Side-chain swaps in a minibinder directed at the sporulation protein YabP

A phenylalanine on a β-strand is the most distinctive residue of this site on YabP, a sporulation protein from Eubacteriales. Valines and leucines lie around it, along with several acidic side chains. The binder is a helical protein of 90 residues. Structures and binding effects alike come from computational prediction, and none has been measured.

Target sequence: MSEKEERIHKVIMEDRKLLRITGVRKVSSFDTKEIVLDTVKGGLVIKGQDLGVQNLNLENSELEIEGQVDILSYLTGRSKESSGRGVWERVFK

Starting binder sequence: PSEFLDRFSPEDREILRAILPEIRSIFEDYVRGRDERERRRIMRERYQDVVERSGSPAAASVLLQVLMKLRRLSDEEGEAFLDALERALQ

Predicted starting complex, target first:
């Protein structure tokens, strides 16, 4: 269990201004209005305004996003590559 | 930029010093982008390239935080920010 133990995926939001996310594998893309994450439970799109990254803690697979959070949406169809090129293109056009 | 640097451990500040020339290079490409779509693409692609070449999660973390900061600033503010950061980390 310990060798394959991945962080439980949690999303904790305070005041729509601070978002703490665990189980983050990588940041697939970033912008002040949209951040796309690869998590242990799939791709996660965060949309908002004036988004920033306050902390990325590699030991804990944690990410802290600041700004105004508007939407959290999980990407469907992790059928191919973990990031999924098709999904990636739709998100960014 | 002293408040921005306060977030970083001494080890992460050393990483920042090491990658700052690359950050400057990325910023110069970014400001020459013709529109927001191109600017987002430049940031994303340059970030991913550095992450892949370095293989360092710590470098990825530091890089992301700086690039997101630059995305929040105007071109003039970003230039001033990088100038101040370079001086502070000499």
């Amino acid at each position: 269990m310990s060798e394959k133990e991945e962080r439980i995926h949690k999303v904790i939001m305070e005041d729509r201004k601070l978002l703490r996310i665990t189980g983050v594998r990588k940041v697939s893309s970033f912008d002040t209005k949209e951040i796309v994450l690869d998590t242990v439970k799939g791709g996660l799109v965060i949309k908002g305004q004036d988004l920033g990254v306050q902390n990325l803690n590699l030991e804990n697979s944690e990410l802290e996003i600041e700004g105004q959070v508007d939407i959290l949406s999980y990407l469907t169809g992790r059928s191919k590559e973990s990031s999924g090129r098709g999904v990636w293109e739709r998100v960014f056009k | 930029p002293s408040e921005f640097l306060d977030r970083f451990s001494p080890e992460d500040r050393e990483i920042l010093r090491a990658i700052l020339p690359e950050i400057r290079s990325i910023f110069e490409d970014y400001v020459r982008g013709r529109d927001e779509r191109e600017r987002r693409r430049i940031m994303r692609e340059r970030y991913q390239d550095v992450v892949e070449r370095s293989g360092s999660p710590a470098a990825a973390s530091v890089l992301l935080q700086v690039l997101m900061k630059l995305r929040r600033l105007s071109d003039e503010e970003g230039e001033a920010f990088l100038d101040a950061l370079e001086r502070a980390l000499q």

The starting binder meets the target mainly through helices 3 and 4. Its Met43, Tyr47, Leu64, Leu67 and Met68 gather around target Phe30, while its Arg71 pairs with target Asp31 and its Arg72 with target Asp50 and Glu66. Every swap is made in the binder, and each mutant is built from and compared with the reference, the best design up to that point.

Changing arginine 44 to asparagine, in helix 3, is predicted to tighten binding. The arginine rests against target Ser29. The asparagine keeps that contact, touches target Phe30 and hydrogen-bonds to its backbone. A short amide suits the exposed backbone of a strand, and the new bond plausibly explains the gain. This mutant becomes the reference.

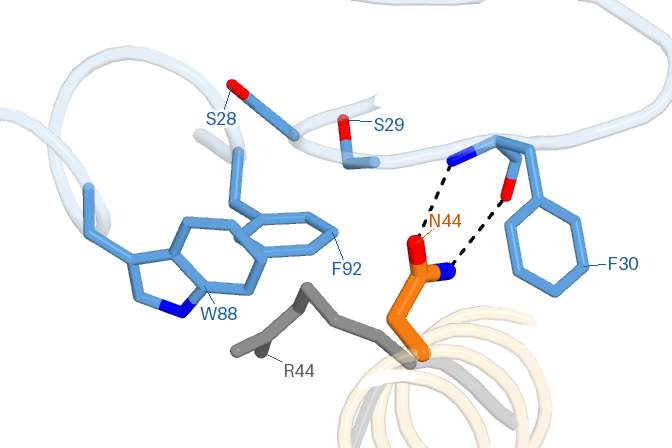
Arginine 44 to asparagine near target Ser28, Ser29 and Phe30, with the old side chain in gray, the new one in orange and target residues in blue. In every panel, a dashed line is a polar contact in that particular model; the text counts only contacts that most of the models share.

The next mutant combines arginine 40 to asparagine, glutamine 48 to glutamate and methionine 68 to glycine. Predicted binding is far weaker, and no reliable complex emerges. In the reference, Arg40 lies against target Asp31, Gln48 bonds to the backbone of target Val27 and Ser28, and Met68, in helix 4, covers target Phe30, Gly52 and Val53. Glycine would strip away that cover and could loosen the helix, though any of the swaps may contribute.

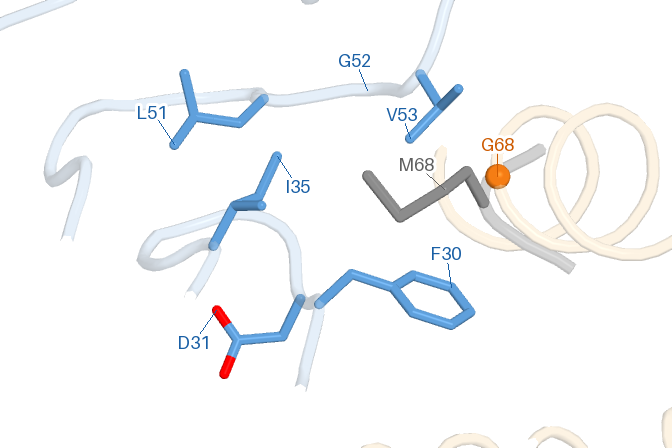
Methionine 68 to glycine, with target Phe30, Ile35, Gly52 and Val53.

With proline 57 to glutamate and methionine 68 to glutamine, the binder is predicted to bind much more weakly and cannot be placed with confidence. Pro57 only grazes target Leu58, so it has little contact to lose. Glutamine is close to methionine in length but would bring a polar amide against target Phe30 and Val53, which makes it the likelier, though unproven, cause.

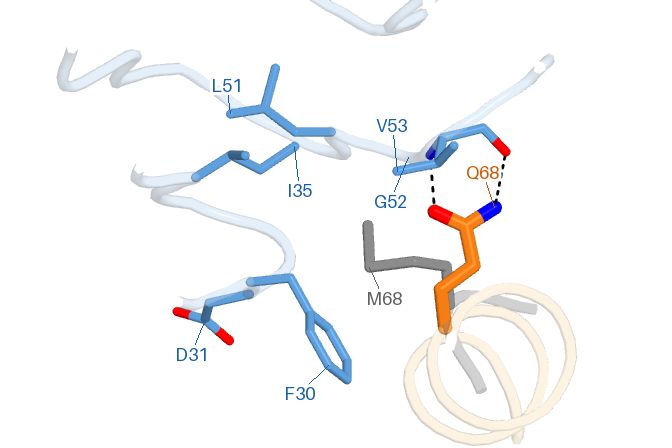
Methionine 68 to glutamine, with target Phe30, Leu51, Gly52 and Val53.

Proline 57 to aspartate together with leucine 64 to valine, both in helix 4, gives stronger predicted binding. Asp57 packs against target Leu58 and forms a salt bridge with target Lys4. Val64 retains the leucine's contacts with target Val27 and Val53 but here falls short of Phe30 and Leu56. Elsewhere, binder Tyr47 gains packing and a backbone hydrogen bond at target Val27, and binder Arg72 reaches target Gly52, while Asn44 loses its packing on Phe30. The smaller valine may let the helices settle differently, but the two effects cannot be separated. Both swaps are carried forward.

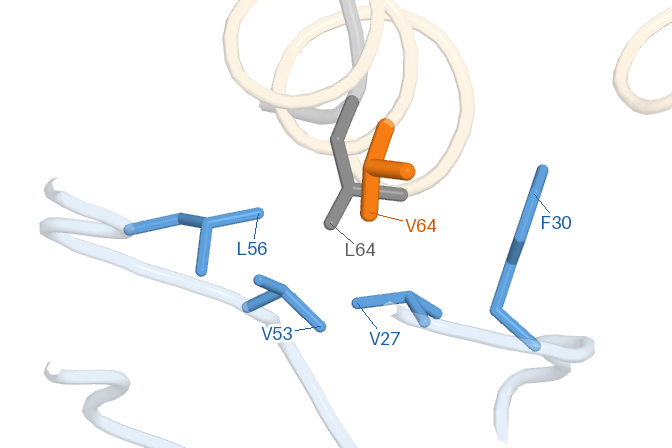
Leucine 64 to valine among target Val27, Phe30, Val53 and Leu56.

The mutant carrying arginine 40 to lysine is predicted to bind more tightly. Both side chains are positive and both lie against target Asp31 from helix 3, so the contacts do not explain the improvement. Lys40 joins the reference.

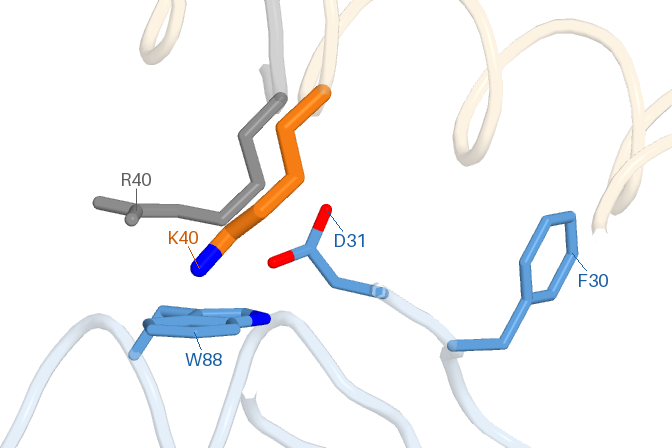
Arginine 40 to lysine near target Phe30, Asp31 and Trp88.

Asparagine 44 to serine, alanine 58 to glutamine and methionine 68 to alanine together weaken predicted binding greatly. Ser44 loses the hydrogen bond to target Phe30, and neither it nor Gln58 holds a lasting contact. Ala68 touches only target Val53, whereas the methionine also spans Phe30, Asp31 and Gly52. A new salt bridge from binder Lys40 to target Asp31 apparently cannot make up for the combined losses.

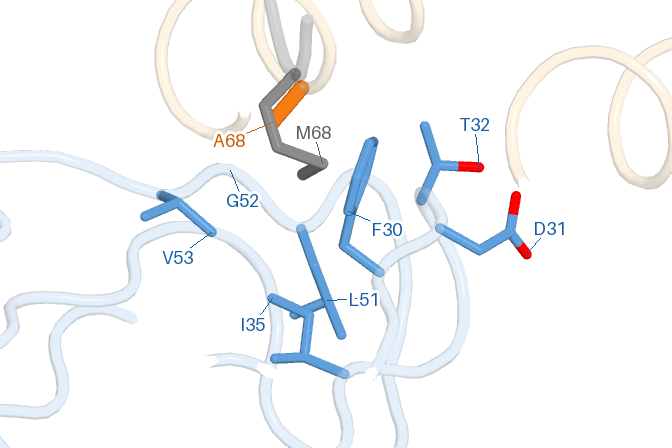
Methionine 68 to alanine, with target Phe30, Asp31, Gly52 and Val53.

Swapping aspartate 57 to glutamine leaves predicted binding essentially unchanged. The glutamine stays against target Leu58 and trades contact with target Glu59 for a hydrogen bond to the backbone of target Arg25. A negative charge therefore seems dispensable here. The reference keeps Asp57.

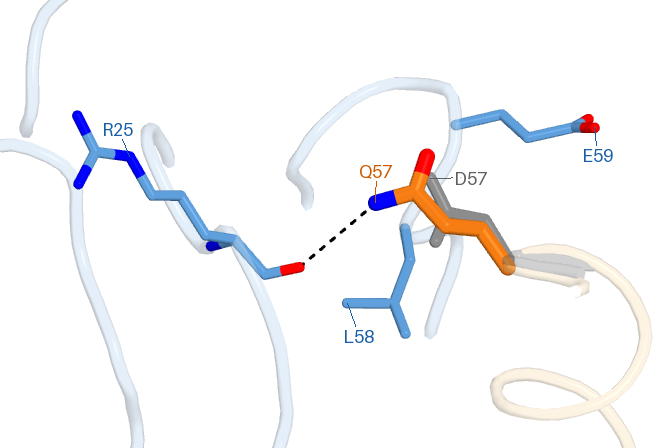
Aspartate 57 to glutamine beside target Arg25, Leu58 and Glu59.

Lysine 40 to methionine, glutamine 48 to asparagine and serine 61 to isoleucine yield a binder predicted to bind far more weakly. Met40 touches target Asp31 and Phe92 but carries no charge. The shorter Asn48 loses the hydrogen bond to the backbone of target Ser28. In helix 4, Ile61 packs against target Leu58 but lacks the hydroxyl with which serine bonds to that residue's backbone. The added hydrophobic contact seems a poor exchange for these polar interactions.

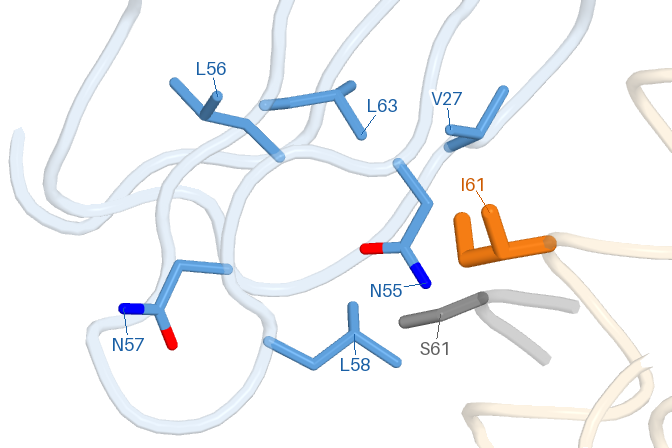
Serine 61 to isoleucine near target Val27, Leu56 and Leu58.

When methionine 43 to proline, methionine 68 to phenylalanine and arginine 71 to tyrosine are combined, predicted binding is much weaker, with no dependable binding geometry. Each swap has a plausible cost. Proline could distort helix 3 where Met43 meets target Phe30, a rigid ring may not fit where Met68 lies, and tyrosine cannot reproduce the salt bridge from Arg71 to target Asp31.

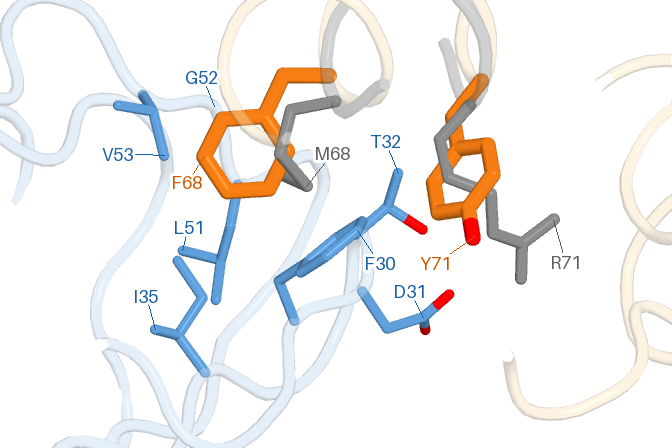
Methionine 68 to phenylalanine and arginine 71 to tyrosine, laid onto the reference pose, with target Phe30, Asp31 and Val53.

Aspartate 12 to glutamine, in helix 2, makes no appreciable difference to predicted binding. The aspartate has no persistent partner on the target, and the glutamine merely brushes target Leu56, as fits a peripheral position. Binder Gln65 also picks up a contact with target Val53. The swap is not kept.

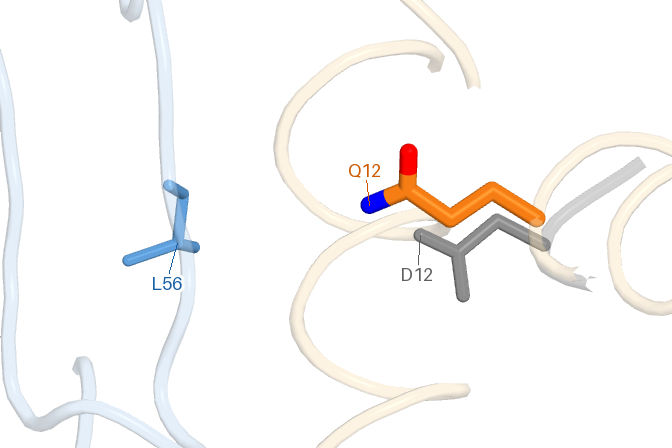
Aspartate 12 to glutamine near target Leu56.

A mutant with asparagine 44 to tyrosine, alanine 58 to histidine and arginine 71 to lysine is predicted to bind much more weakly. His58 gains a hydrogen bond to target Glu59, and Lys71 preserves the salt bridge to target Asp31. Tyr44 still touches target Ser29 but makes no bond to the Phe30 backbone. That is the clearest loss, and it agrees with the earlier benefit of asparagine, although the other swaps are not ruled out.

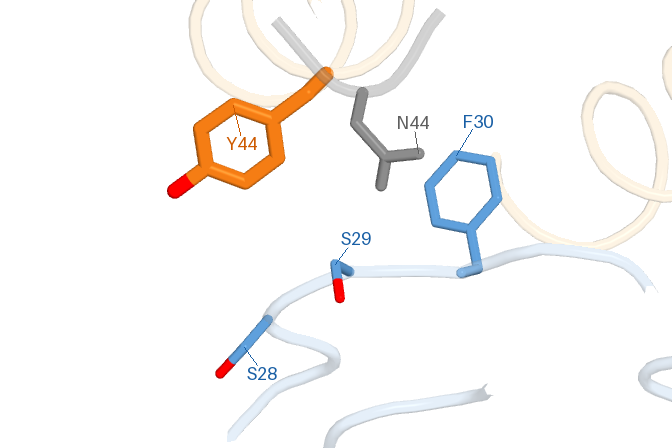
Asparagine 44 to tyrosine beside target Ser28, Ser29 and Phe30.

Predicted binding is far weaker after tyrosine 47 to glutamine, serine 61 to alanine and arginine 72 to methionine, and the binder's placement becomes uncertain. In the reference, these residues hydrogen-bond to the target backbone at Val27, Leu58 and Asp50, respectively, and Arg72 also pairs with target Asp50 and Glu66. Altering anchors across the site at once probably leaves too little to fix the orientation.

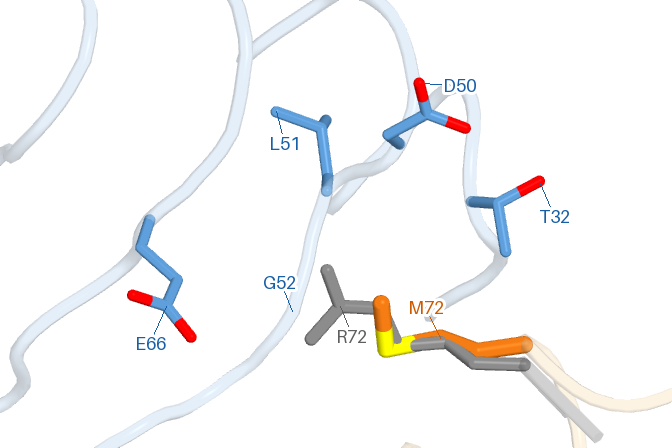
Arginine 72 to methionine, with target Asp50, Gly52 and Glu66.

The pairing of glutamine 48 to glutamate with arginine 72 to valine is predicted to bind more weakly. Glu48 drops out of steady contact, consistent with a carboxylate being unable to donate a hydrogen bond to the backbone of target Ser28. Val72 just grazes target Thr32 and gives up the arginine's interactions with Asp50, Gly52 and Glu66. Both swaps also make the binder more negative against an acidic site, so either could be responsible.

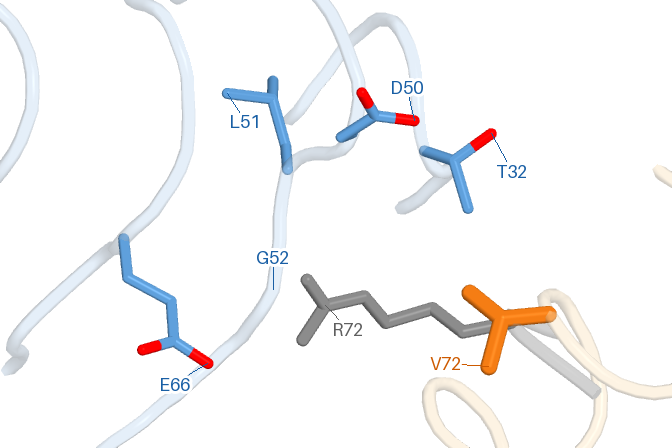
Arginine 72 to valine, with target Thr32, Asp50 and Glu66.

Aspartate 57 to glycine results in weaker predicted binding. The glycine hardly reaches target Leu58 and leaves Glu59, and binder Val64 loses a contact with target Phe30. Since glutamine serves about as well as aspartate, the cost probably comes from the missing side chain or a more flexible helix 4 rather than from the lost charge.

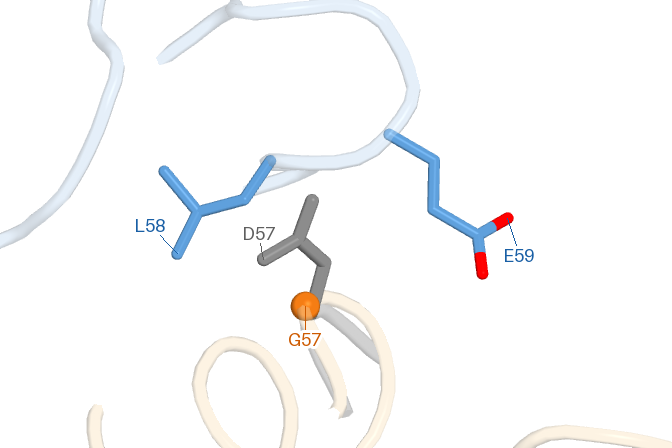
Aspartate 57 to glycine beside target Leu58 and Glu59.

With glutamate 45 to aspartate, glutamine 65 to methionine and leucine 67 to phenylalanine, predicted binding is stronger. Position 45 has no stable target contact before or after. Met65 gives up the glutamine's hydrogen bond to the backbone of target Leu56 but packs along both Asn55 and Leu56, and Phe67 sets an aromatic ring against target Phe30. Binder Met68 now extends to target Ile35 and Leu51, and Arg71 to Thr32, while the contacts from binder Asp57 to Glu59 and Arg72 to Gly52 lapse. Fuller hydrophobic packing by helix 4 is a reasonable explanation, though no swap is tested alone. All three enter the reference.

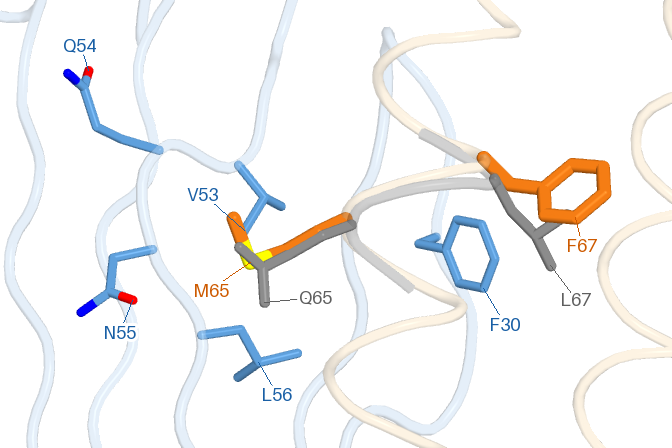
Glutamine 65 to methionine and leucine 67 to phenylalanine, with target Phe30, Asn55 and Leu56.

On its own, serine 61 to phenylalanine is predicted to weaken binding sharply. The ring touches target Leu56, but the hydrogen bond to the Leu58 backbone disappears. Binder Asn44, Val64 and Met65 also lose packing on target Ser29, Leu56 and Asn55, respectively, suggesting that the bulky side chain pushes the surfaces apart.

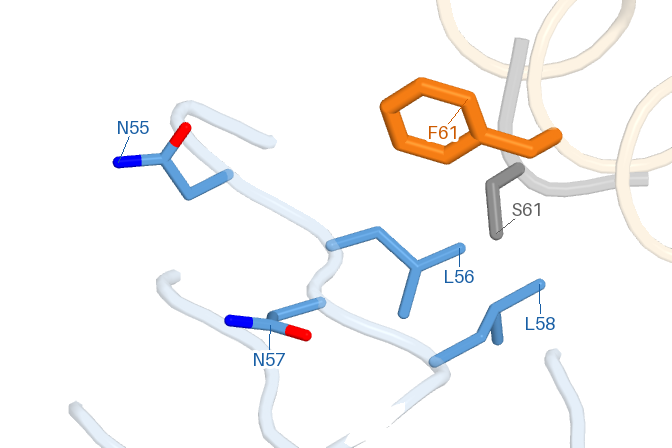
Serine 61 to phenylalanine beside target Asn55, Leu56, Asn57 and Leu58.

The tyrosine 47 to leucine mutant is predicted to bind far more weakly. Leucine still meets target Phe30 but loses both the packing and the backbone hydrogen bond at target Val27. Binder Asn44 and Gln48 lose their backbone bonds too. The tyrosine, with its long ring and hydroxyl, appears to hold this stretch of helix 3 in register with the target strand.

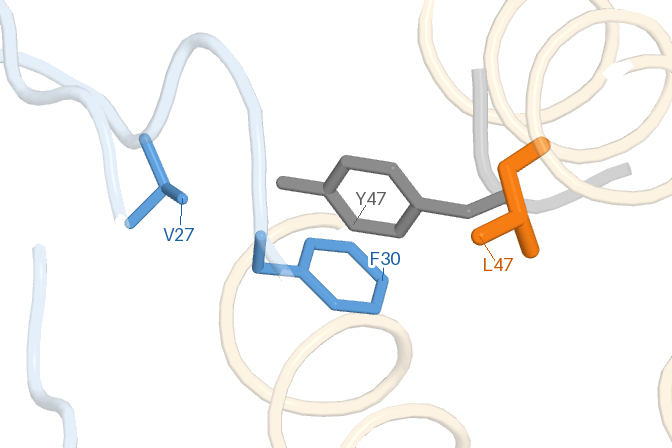
Tyrosine 47 to leucine, with target Val27 and Phe30.

Methionine 43 to phenylalanine, serine 61 to leucine and methionine 68 to serine together make predicted binding much weaker. The binder shifts on the target. Phe43 remains against target Phe30, and Leu61 touches target Val27, Leu56 and Leu58 without the serine's hydrogen bond. Ser68 bonds to the backbone of target Val53 but abandons Phe30, Asp31, Ile35 and Leu51. Binder Glu11 also ends up near the like charge of target Glu59. Added bulk at 61 and lost bulk at 68 may both disturb the seating of helix 4.

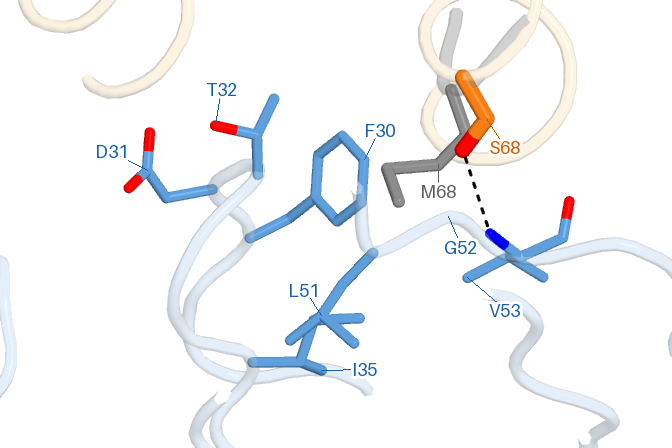
Methionine 68 to serine, with target Phe30, Ile35, Leu51, Gly52 and Val53.

The best design overall carries Lys40, Asn44, Asp45, Asp57, Val64, Met65 and Phe67 in place of the starting residues. It is predicted to bind far more tightly than the starting binder, and its interface is modelled with confidence, although binder Asp12 sits close to the like charge of target Glu59.

Final binder sequence: PSEFLDRFSPEDREILRAILPEIRSIFEDYVRGRDERERKRIMNDRYQDVVERSGSDAAASVLVMVFMKLRRLSDEEGEAFLDALERALQ

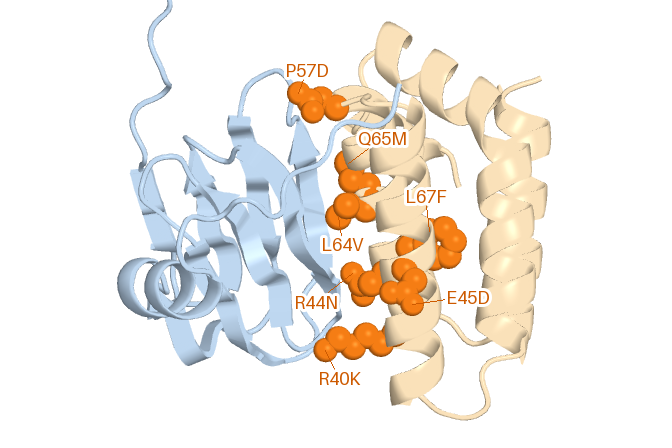
The final complex, with the target in pale blue, the binder in pale orange and side chains that differ from the start as orange spheres.

For this target, the predictions favor a hydrophobic cluster over Phe30 and its neighbors, supplied by binder Met43, Tyr47, Val64, Phe67 and Met68, with Met65 extending it to target Leu56. Position 68 appears to need a long, flexible, nonpolar side chain: every mutant that replaces it fares far worse, though always alongside other swaps.

Around this cluster, they favor side chains that hydrogen-bond to the target backbone: binder Asn44 to Phe30, Tyr47 to Val27, Gln48 to Ser28 and a small Ser61 to Leu58. Single swaps support positions 44, 47 and 61 most directly. Positive charges suit the acidic rim, with binder Lys40 and Arg71 at target Asp31, and Arg72 at target Asp50 and Glu66. Position 57 accepts aspartate or glutamine, and position 12 appears tolerant. The predictions argue against bulk at 61, glycine at 57, shrinking 47 or 68, removing the charge at 72, and trading the backbone hydrogen bonds of 44, 47, 48 or 61 for hydrophobic contact.